User: The target is a type II toxin-antitoxin system RelE/ParE family toxin from unclassified Candidatus Altiarchaeales.

Target sequence: MFTIIPGPGAKKFLKNLNKKIRERILNKIRGLSENPRPIGSIKVVGEKDTYRIRIGDYRVLYEIYYDREIILVAKIDRRDRIYG

Starting nanobody, numbered sequentially along the chain: QVQLQESGGGLVQAGGSLRLSCAASGRTDDIFNMAWFRQTPGKEREFVAAINIWLGLPLYADSVKGRLTISRGNAKNTVSLQMNVLKPDDTAVYYCAAETYSRGRITEYWGQGTQVTVSS

Modelled complex:
């Protein structure tokens, strides 16, 4: 089982979200504890053990530290609905 | 620095219940995990339960599964341990612990402990 640590940016982002959306994202993050690379998780090229997962319009960037069984949730952001 | 204060310990008869509480104060924003440990005289400190403060994910020692429940409390950075169907073997000093994460470093903090005594 992996211990999940909230990065400060991720904590701040979630604090400002609608409760329903926040819980959807948190439920997906909780699943990383037992399965750090679920279906749909994409490895970030050029970064050691760093992955991204999508929940609707939101993206979660996380880092896996296998030695310590730790997952750091580094960033959460929203993809703009209008692609510029 | 983080300070931890346990409460709720005491004397109870076997089969009874107690609820322990632990409140964190000081620089608590970086706390990600809080836990309960216990220690009987002459033995090493034993893990009981932990909870991820951010996610609410609990973890239990096998010896306490089904009888003890850890949860986040009503107040921020507070956890409680609901202890049911208590046995004399549960008699111990119960310690609260917290872990913080900042700039790649995990730091542990400990409370002073609260005595739980389960009589036959």
């Amino acid at each position: 089982m992996f211990t999940i640590i909230p990065g400060p940016g991720a904590k701040k982002f979630l604090k400002n979200l609608n409760k329903k959306i926040r819980e959807r994202i948190l439920n997906k993050i909780r699943g990383l504890s037992e399965n750090p690379r679920p279906i749909g998780s994409i490895k970030v090229v050029g970064e050691k053990d760093t992955y991204r997962i999508r929940i609707g319009d939101y993206r979660v960037l996380y880092e896996i530290y296998y030695d310590r069984e730790i997952i750091l949730v580094a960033k959460i952001d929203r993809r703009d609905r209008i692609y510029g | 620095q983080v300070q931890l204060q346990e409460s709720g310990g005491g004397l109870v008869q076997a089969g009874g219940s107690l609820r322990l509480s632990c409140a964190a104060s000081g620089r608590t924003d970086d706390i990600f995990n809080m836990a309960w440990f216990r220690q009987t005289p002459g033995k090493e400190r034993e893990f009981v339960a932990a909870i991820n403060i951010w996610l609410g994910l609990p973890l239990y020692a096998d010896s306490v599964k089904g009888r003890l429940t850890i949860s986040r409390g009503n107040a921020k950075n507070t956890v409680s341990l609901q202890m049911n169907v208590l046995k004399p073997d549960d008699t111990a000093v119960y310690y609260c612990a917290a872990e913080t994460y900042s700039r790649g470093r995990i730091t542990e903090y400990w409370g002073q402990g609260t005595q739980v005594t389960v009589s036959s």

Expert: Every structure and outcome here is a computed prediction, with nothing measured in a lab.

User: In which direction does the binder substitution Gly104Arg shift affinity?

Expert: Neither; predicted affinity is about the same. Gly104, in CDR3, only grazes target Arg68, while the long arginine side chain hydrogen-bonds to target Tyr65. The new bond brings no evident benefit, so the starting design remains the reference, the best design so far.

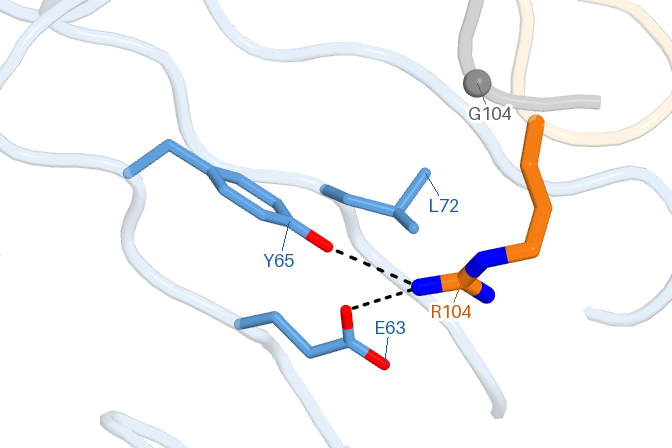
Gly104Arg is shown with the old residue gray, the new one orange, and target Glu63, Tyr65 and Leu72 blue. Here and below, any dashes link polar atoms that lie close in one sampled model; the discussion ignores those that don't recur across predictions.

User: If we swap in Leu55Met, does the binder hold on any differently?

Expert: Not really, as modelled. In CDR2, methionine keeps leucine's contacts with target Ile4, Ile29 and Arg30 and adds target Leu26. Binder Trp54, however, loses target Ile4, Leu26 and Ile29, while it and binder Asp29 pick up target Lys15. The gains and losses may cancel, and the reference stays.

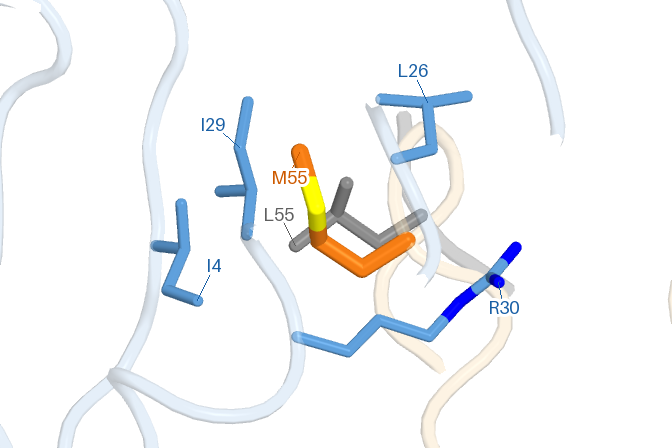
Leu55Met is shown with target Ile4, Leu26, Ile29 and Arg30.

User: Does binding survive Leu55Val with Gly56Asn intact?

Expert: Yes, and it is predicted to improve. Val55 loses target Ile29 but still rests against target Ile4 and Arg30, keeping its backbone hydrogen bond to the latter. Asn56 brushes that arginine, where glycine had no lasting contact. Binder Ile106 gains target Ile5, and binder Arg72 is no longer near target Arg30, perhaps easing charge repulsion. This trial cannot separate the substitutions, and both enter the reference.

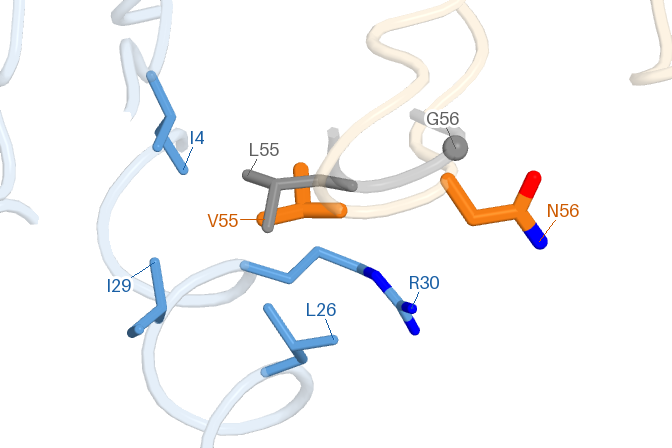
Leu55Val and Gly56Asn are shown with target Ile4, Leu26, Ile29 and Arg30.

User: Would ordering Asn52Ile with Trp54Ile give me a better binder than I have now?

Expert: No, the prediction is a far worse one, with no reliable placement on the target. In the reference's CDR2, Asn52 hydrogen-bonds to the backbone of target Ile4, and Trp54 covers a hydrophobic patch including target Ile4, Pro6, Leu14, Leu26, Ile29 and Val73. Isoleucine offers neither a polar amide nor a broad ring, so either loss could matter. Neither substitution is kept.

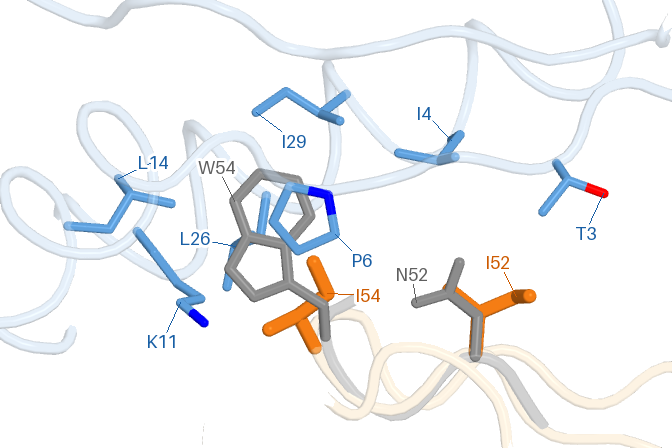
Asn52Ile and Trp54Ile are laid onto the reference pose beside target Thr3, Ile4, Pro6, Lys11, Leu14, Leu26 and Ile29.

User: Is binding gained or reduced with Trp54Phe and Ser102Tyr?

Expert: Gained, by prediction, and both join the reference. Phe54 covers the same hydrophobic patch without tryptophan's contacts to target Ala10 and Lys11. Binder Val55 gains target Ile29, while binder Phe32 loses target Pro6. CDR3 position 102 has no consistent contact before or after. The smaller ring may fit more neatly, but its effect is not isolated.

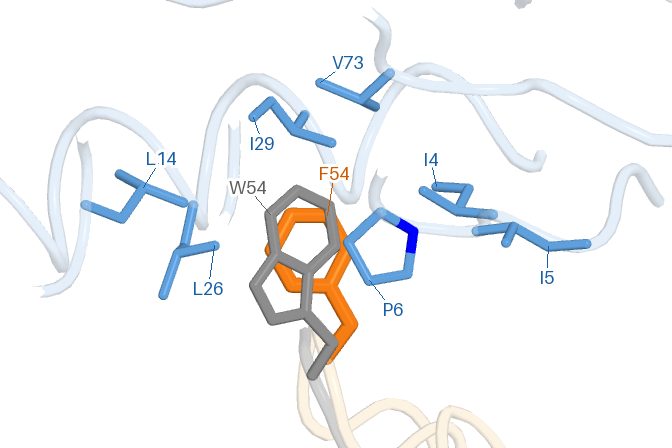
Trp54Phe is shown with target Ile4, Ile5, Pro6, Leu14, Leu26, Ile29 and Val73.

User: Which way do Ile53Leu and Glu108Thr together shift affinity?

Expert: Upward; affinity is expected to rise, and both are carried forward. One reshapes a hydrophobic side chain in CDR2, and the other removes a negative charge from CDR3. Neither position steadily touches the target in either design, so the contacts do not explain the gain.

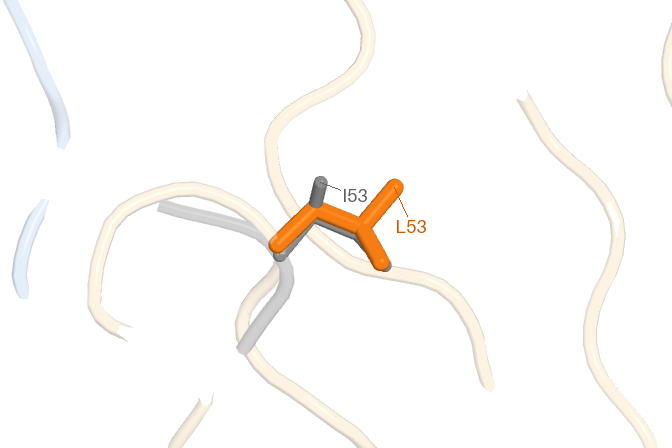
Ile53Leu is shown with no target residue close enough to draw.

User: With Asn33Arg and Leu57Arg swapped in, does the binder hold on differently?

Expert: Yes, its predicted hold is far weaker. CDR1 position 33, previously out of steady contact, hydrogen-bonds to target Thr3. Arg57 in CDR2 lies against target Arg30, as leucine does, and adds a salt bridge to target Glu34, while binder Ile106 loses target Ile5. Bringing two arginines together may cost more than the new bonds return, though either substitution could be responsible. The reference stands.

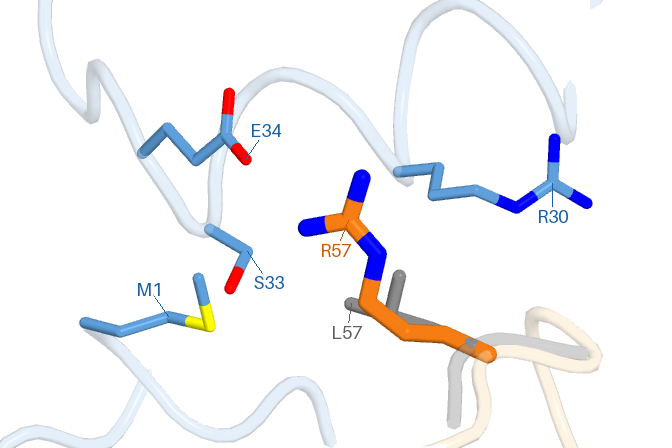
Leu57Arg is shown with target Met1, Arg30, Ser33 and Glu34.

User: Does binding come through Phe54Val intact?

Expert: No, it weakens greatly in the prediction. Valine retains only target Pro6, losing target Ile4, Leu14, Leu26, Ile29 and Val73. Although hydrophobic, it appears too short to span this patch between the target's strands and helices. Phe54 stays.

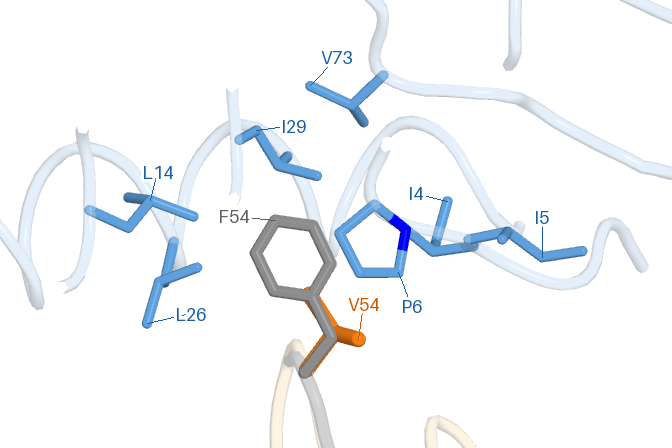
Phe54Val is shown with target Ile4, Ile5, Pro6, Leu14, Leu26, Ile29 and Val73.

User: Would Leu57Pro be a better binder to order?

Expert: No, it is predicted to be far worse. Proline still sits against target Arg30, and binder Ile106 even gains target Ile70, so the contacts leave the drop unexplained. Proline restricts the backbone and lacks an amide hydrogen, which might strain CDR2. Leu57 is retained.

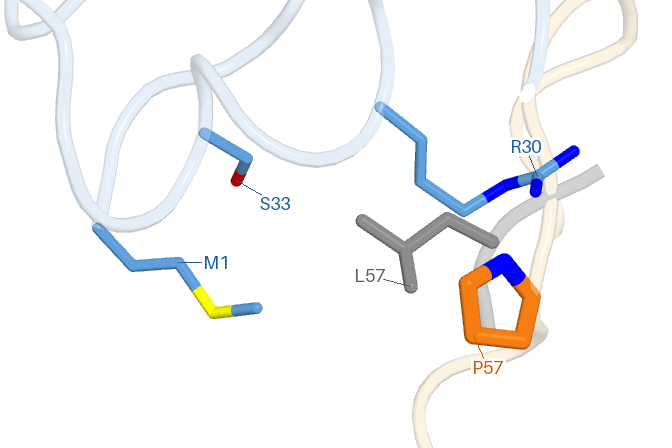
Leu57Pro is shown with target Met1, Arg30 and Ser33.

User: Is binding gained or reduced with Asn52Ser?

Expert: Sharply reduced, as computed. Serine loses asparagine's hydrogen bond to the backbone of target Ile4 and finds no stable partner, probably because it is too short. Binder Phe54 gains target Ile5 and binder Leu57 gains target Met1, without making up the loss. This suggests that the bond is an anchor, and Asn52 stays.

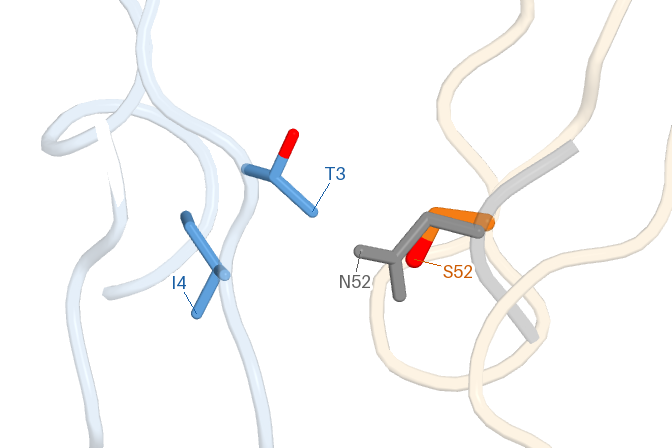
Asn52Ser is shown with target Thr3 and Ile4.

User: In which direction does Val55Leu move affinity?

Expert: Downward; predicted affinity drops. Restoring leucine preserves the packing against target Ile4, Ile29 and Arg30 and the backbone hydrogen bond, so the contacts offer no clear cause. Compact valine may simply fit better, which hints that it contributed to the earlier gain alongside Gly56Asn. The reference keeps it.

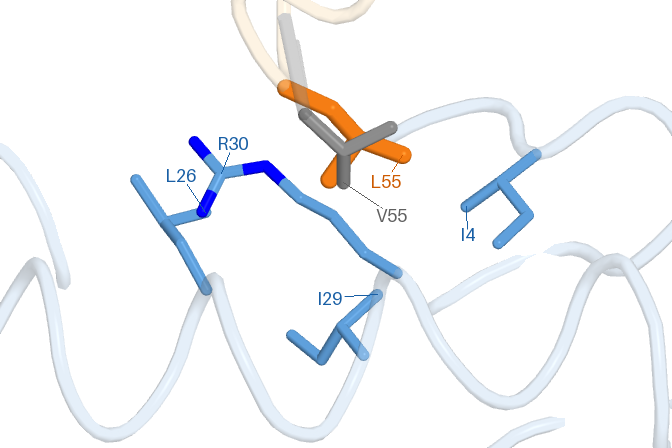
Val55Leu is shown with target Ile4, Leu26, Ile29 and Arg30.

User: If we swap in Asn52Leu and Val55Tyr, does the hold change?

Expert: Yes, the modelled hold is far weaker, and the pose is too uncertain to read contacts from. Leucine's side chain cannot hydrogen-bond to the backbone of target Ile4, and tyrosine may crowd valine's place beside target Ile4, Ile29 and Arg30. Either could account for the loss, and both are dropped.

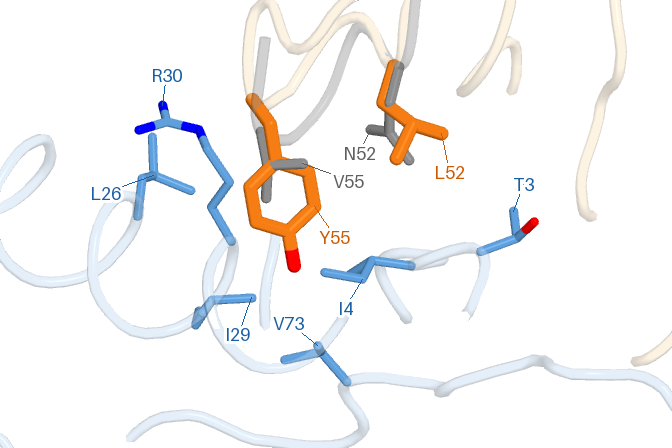
Asn52Leu and Val55Tyr are laid onto the reference pose beside target Thr3, Ile4, Leu26, Ile29, Arg30 and Val73.

User: Does binding survive Val55Leu with Asn56Asp intact?

Expert: No, it is expected to weaken. Leu55 keeps valine's contacts, Asp56 only skims target Arg30 as asparagine does, and binder Leu57 loses its contact with that arginine. Leu55 alone is already unfavorable, and a negative charge near target Arg30 does not rescue it. The reference is unchanged.

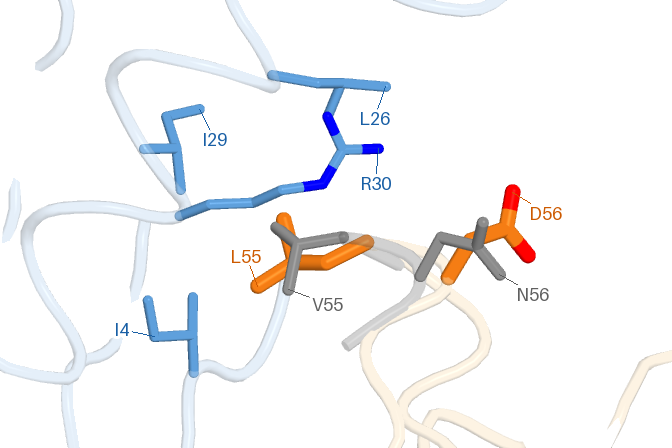
Val55Leu and Asn56Asp are shown with target Ile4, Leu26, Ile29 and Arg30.

User: Would ordering Val55Ile get me a better binder?

Expert: No, a worse one by prediction. Isoleucine keeps target Ile4 and Arg30, including the backbone hydrogen bond, but loses target Ile29. It branches next to the backbone just as valine does, so its extra bulk is the likelier problem. Val55 remains.

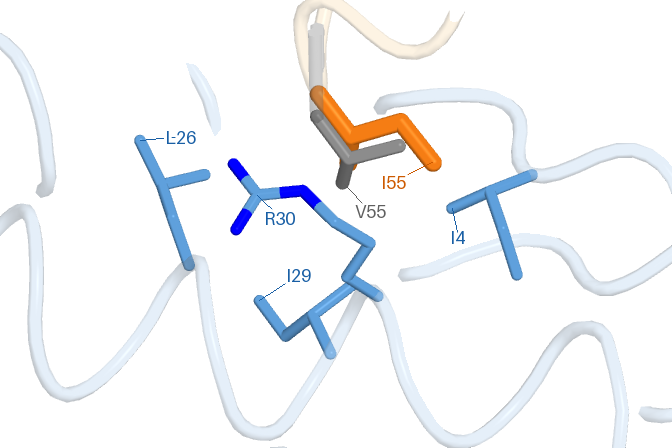
Val55Ile is shown with target Ile4, Leu26, Ile29 and Arg30.

User: Is binding gained or reduced with Asn33Gln?

Expert: Gained, in the prediction, and Gln33 enters the reference. Asparagine has no lasting contact here, whereas glutamine, one carbon longer and still neutral, just reaches target Thr3. The added reach may help, though so faint a contact is an incomplete explanation.

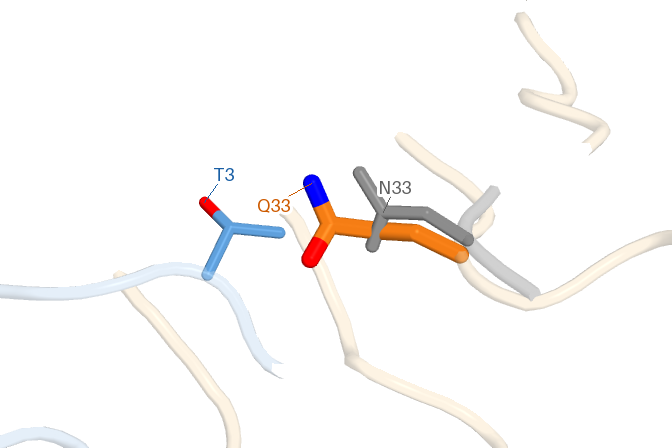
Asn33Gln is shown with target Thr3.

User: Which way does affinity go with Phe54Glu and Val55Tyr?

Expert: Steeply downward, as predicted, and no dependable pose emerges. Glutamate would put a charge into the hydrophobic patch that Phe54 covers, which is usually costly, and tyrosine may be too bulky beside target Ile29 and Arg30. Their effects cannot be separated, and neither is kept.

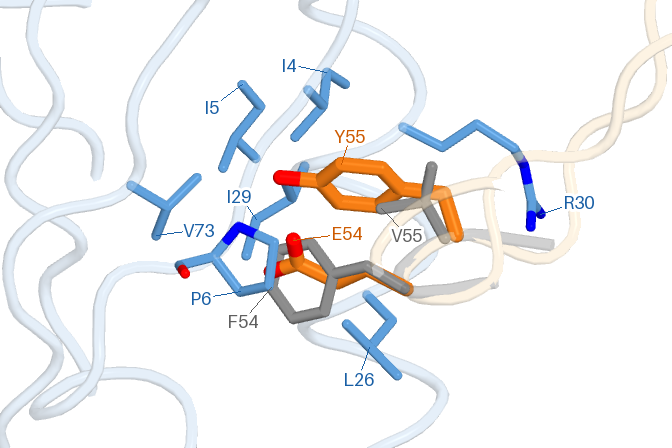
Phe54Glu and Val55Tyr are laid onto the reference pose beside target Ile4, Ile5, Pro6, Leu26, Ile29, Arg30 and Val73.

User: Does swapping in Tyr101Trp change the binder's hold?

Expert: Not really; the computed hold is about the same. In CDR3, tryptophan keeps tyrosine's contacts with target Ile5 and Leu72 and extends to target Arg68 and Ile70. The backbone of binder Gly104 also hydrogen-bonds to target Arg68. But binder Phe32 loses target Pro6 and binder Ile106 loses target Ile5, possibly an even trade. Tyr101 stays.

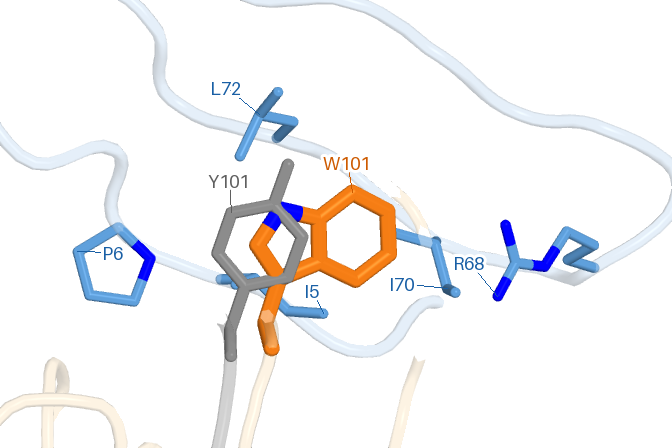
Tyr101Trp is shown with target Ile5, Pro6, Arg68, Ile70 and Leu72.

User: Is binding intact after Val55Leu with Leu57Arg?

Expert: No, predicted binding is far weaker, and neither is adopted. Leu55 loses valine's contact with target Ile29, and binder Phe32 loses target Thr3. Arg57 keeps leucine's packing against target Arg30 and hydrogen-bonds to that residue's backbone and to target Ser33, but brings like charges together. Repulsion plausibly adds to the cost of Leu55.

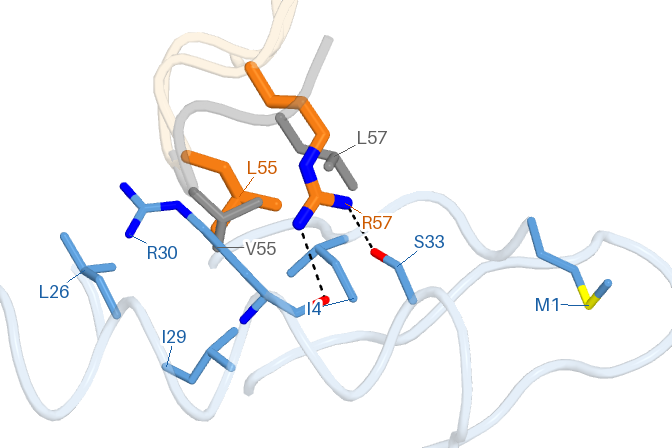
Val55Leu and Leu57Arg are shown with target Met1, Ile4, Leu26, Ile29, Arg30 and Ser33.

User: Which design is best overall?

Expert: The reference carrying Asn33Gln, Ile53Leu, Trp54Phe, Leu55Val, Gly56Asn, Ser102Tyr and Glu108Thr. It is predicted to bind far better than the start, with a confidently modelled interface.

Final sequence: QVQLQESGGGLVQAGGSLRLSCAASGRTDDIFQMAWFRQTPGKEREFVAAINLFVNLPLYADSVKGRLTISRGNAKNTVSLQMNVLKPDDTAVYYCAAETYYRGRITTYWGQGTQVTVSS

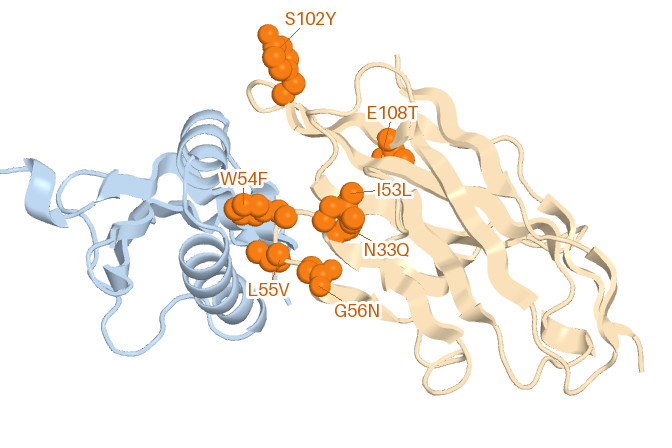
The final complex is shown with the target pale blue, the binder pale orange and the side chains that differ from the start as orange spheres.

User: What does this target want from a binder?

Expert: The predictions favor an interface centered on CDR2. Binder position 54 suits an aromatic ring, phenylalanine in the best design, across target Ile4, Pro6, Leu14, Leu26, Ile29 and Val73. Binder position 52 favors asparagine, whose amide reaches the backbone of target Ile4. Compact Val55 and nonpolar Leu57 on the binder both lie against target Arg30.

Around that core, binder Phe32, Tyr101 and Ile106 supply hydrophobic contact with target Ile5, binder Asp29 and Asp30 engage target Lys11 through a backbone hydrogen bond and a salt bridge respectively, and glutamine is preferred to asparagine at binder position 33.

The predictions argue against giving the binder a small or charged residue at 54, a side chain that loses the hydrogen bond at 52, anything bulkier than valine at 55, or proline or arginine at 57, although the evidence against those charges comes only from paired substitutions. They favor preserving the fit of this core over simply adding contacts around it.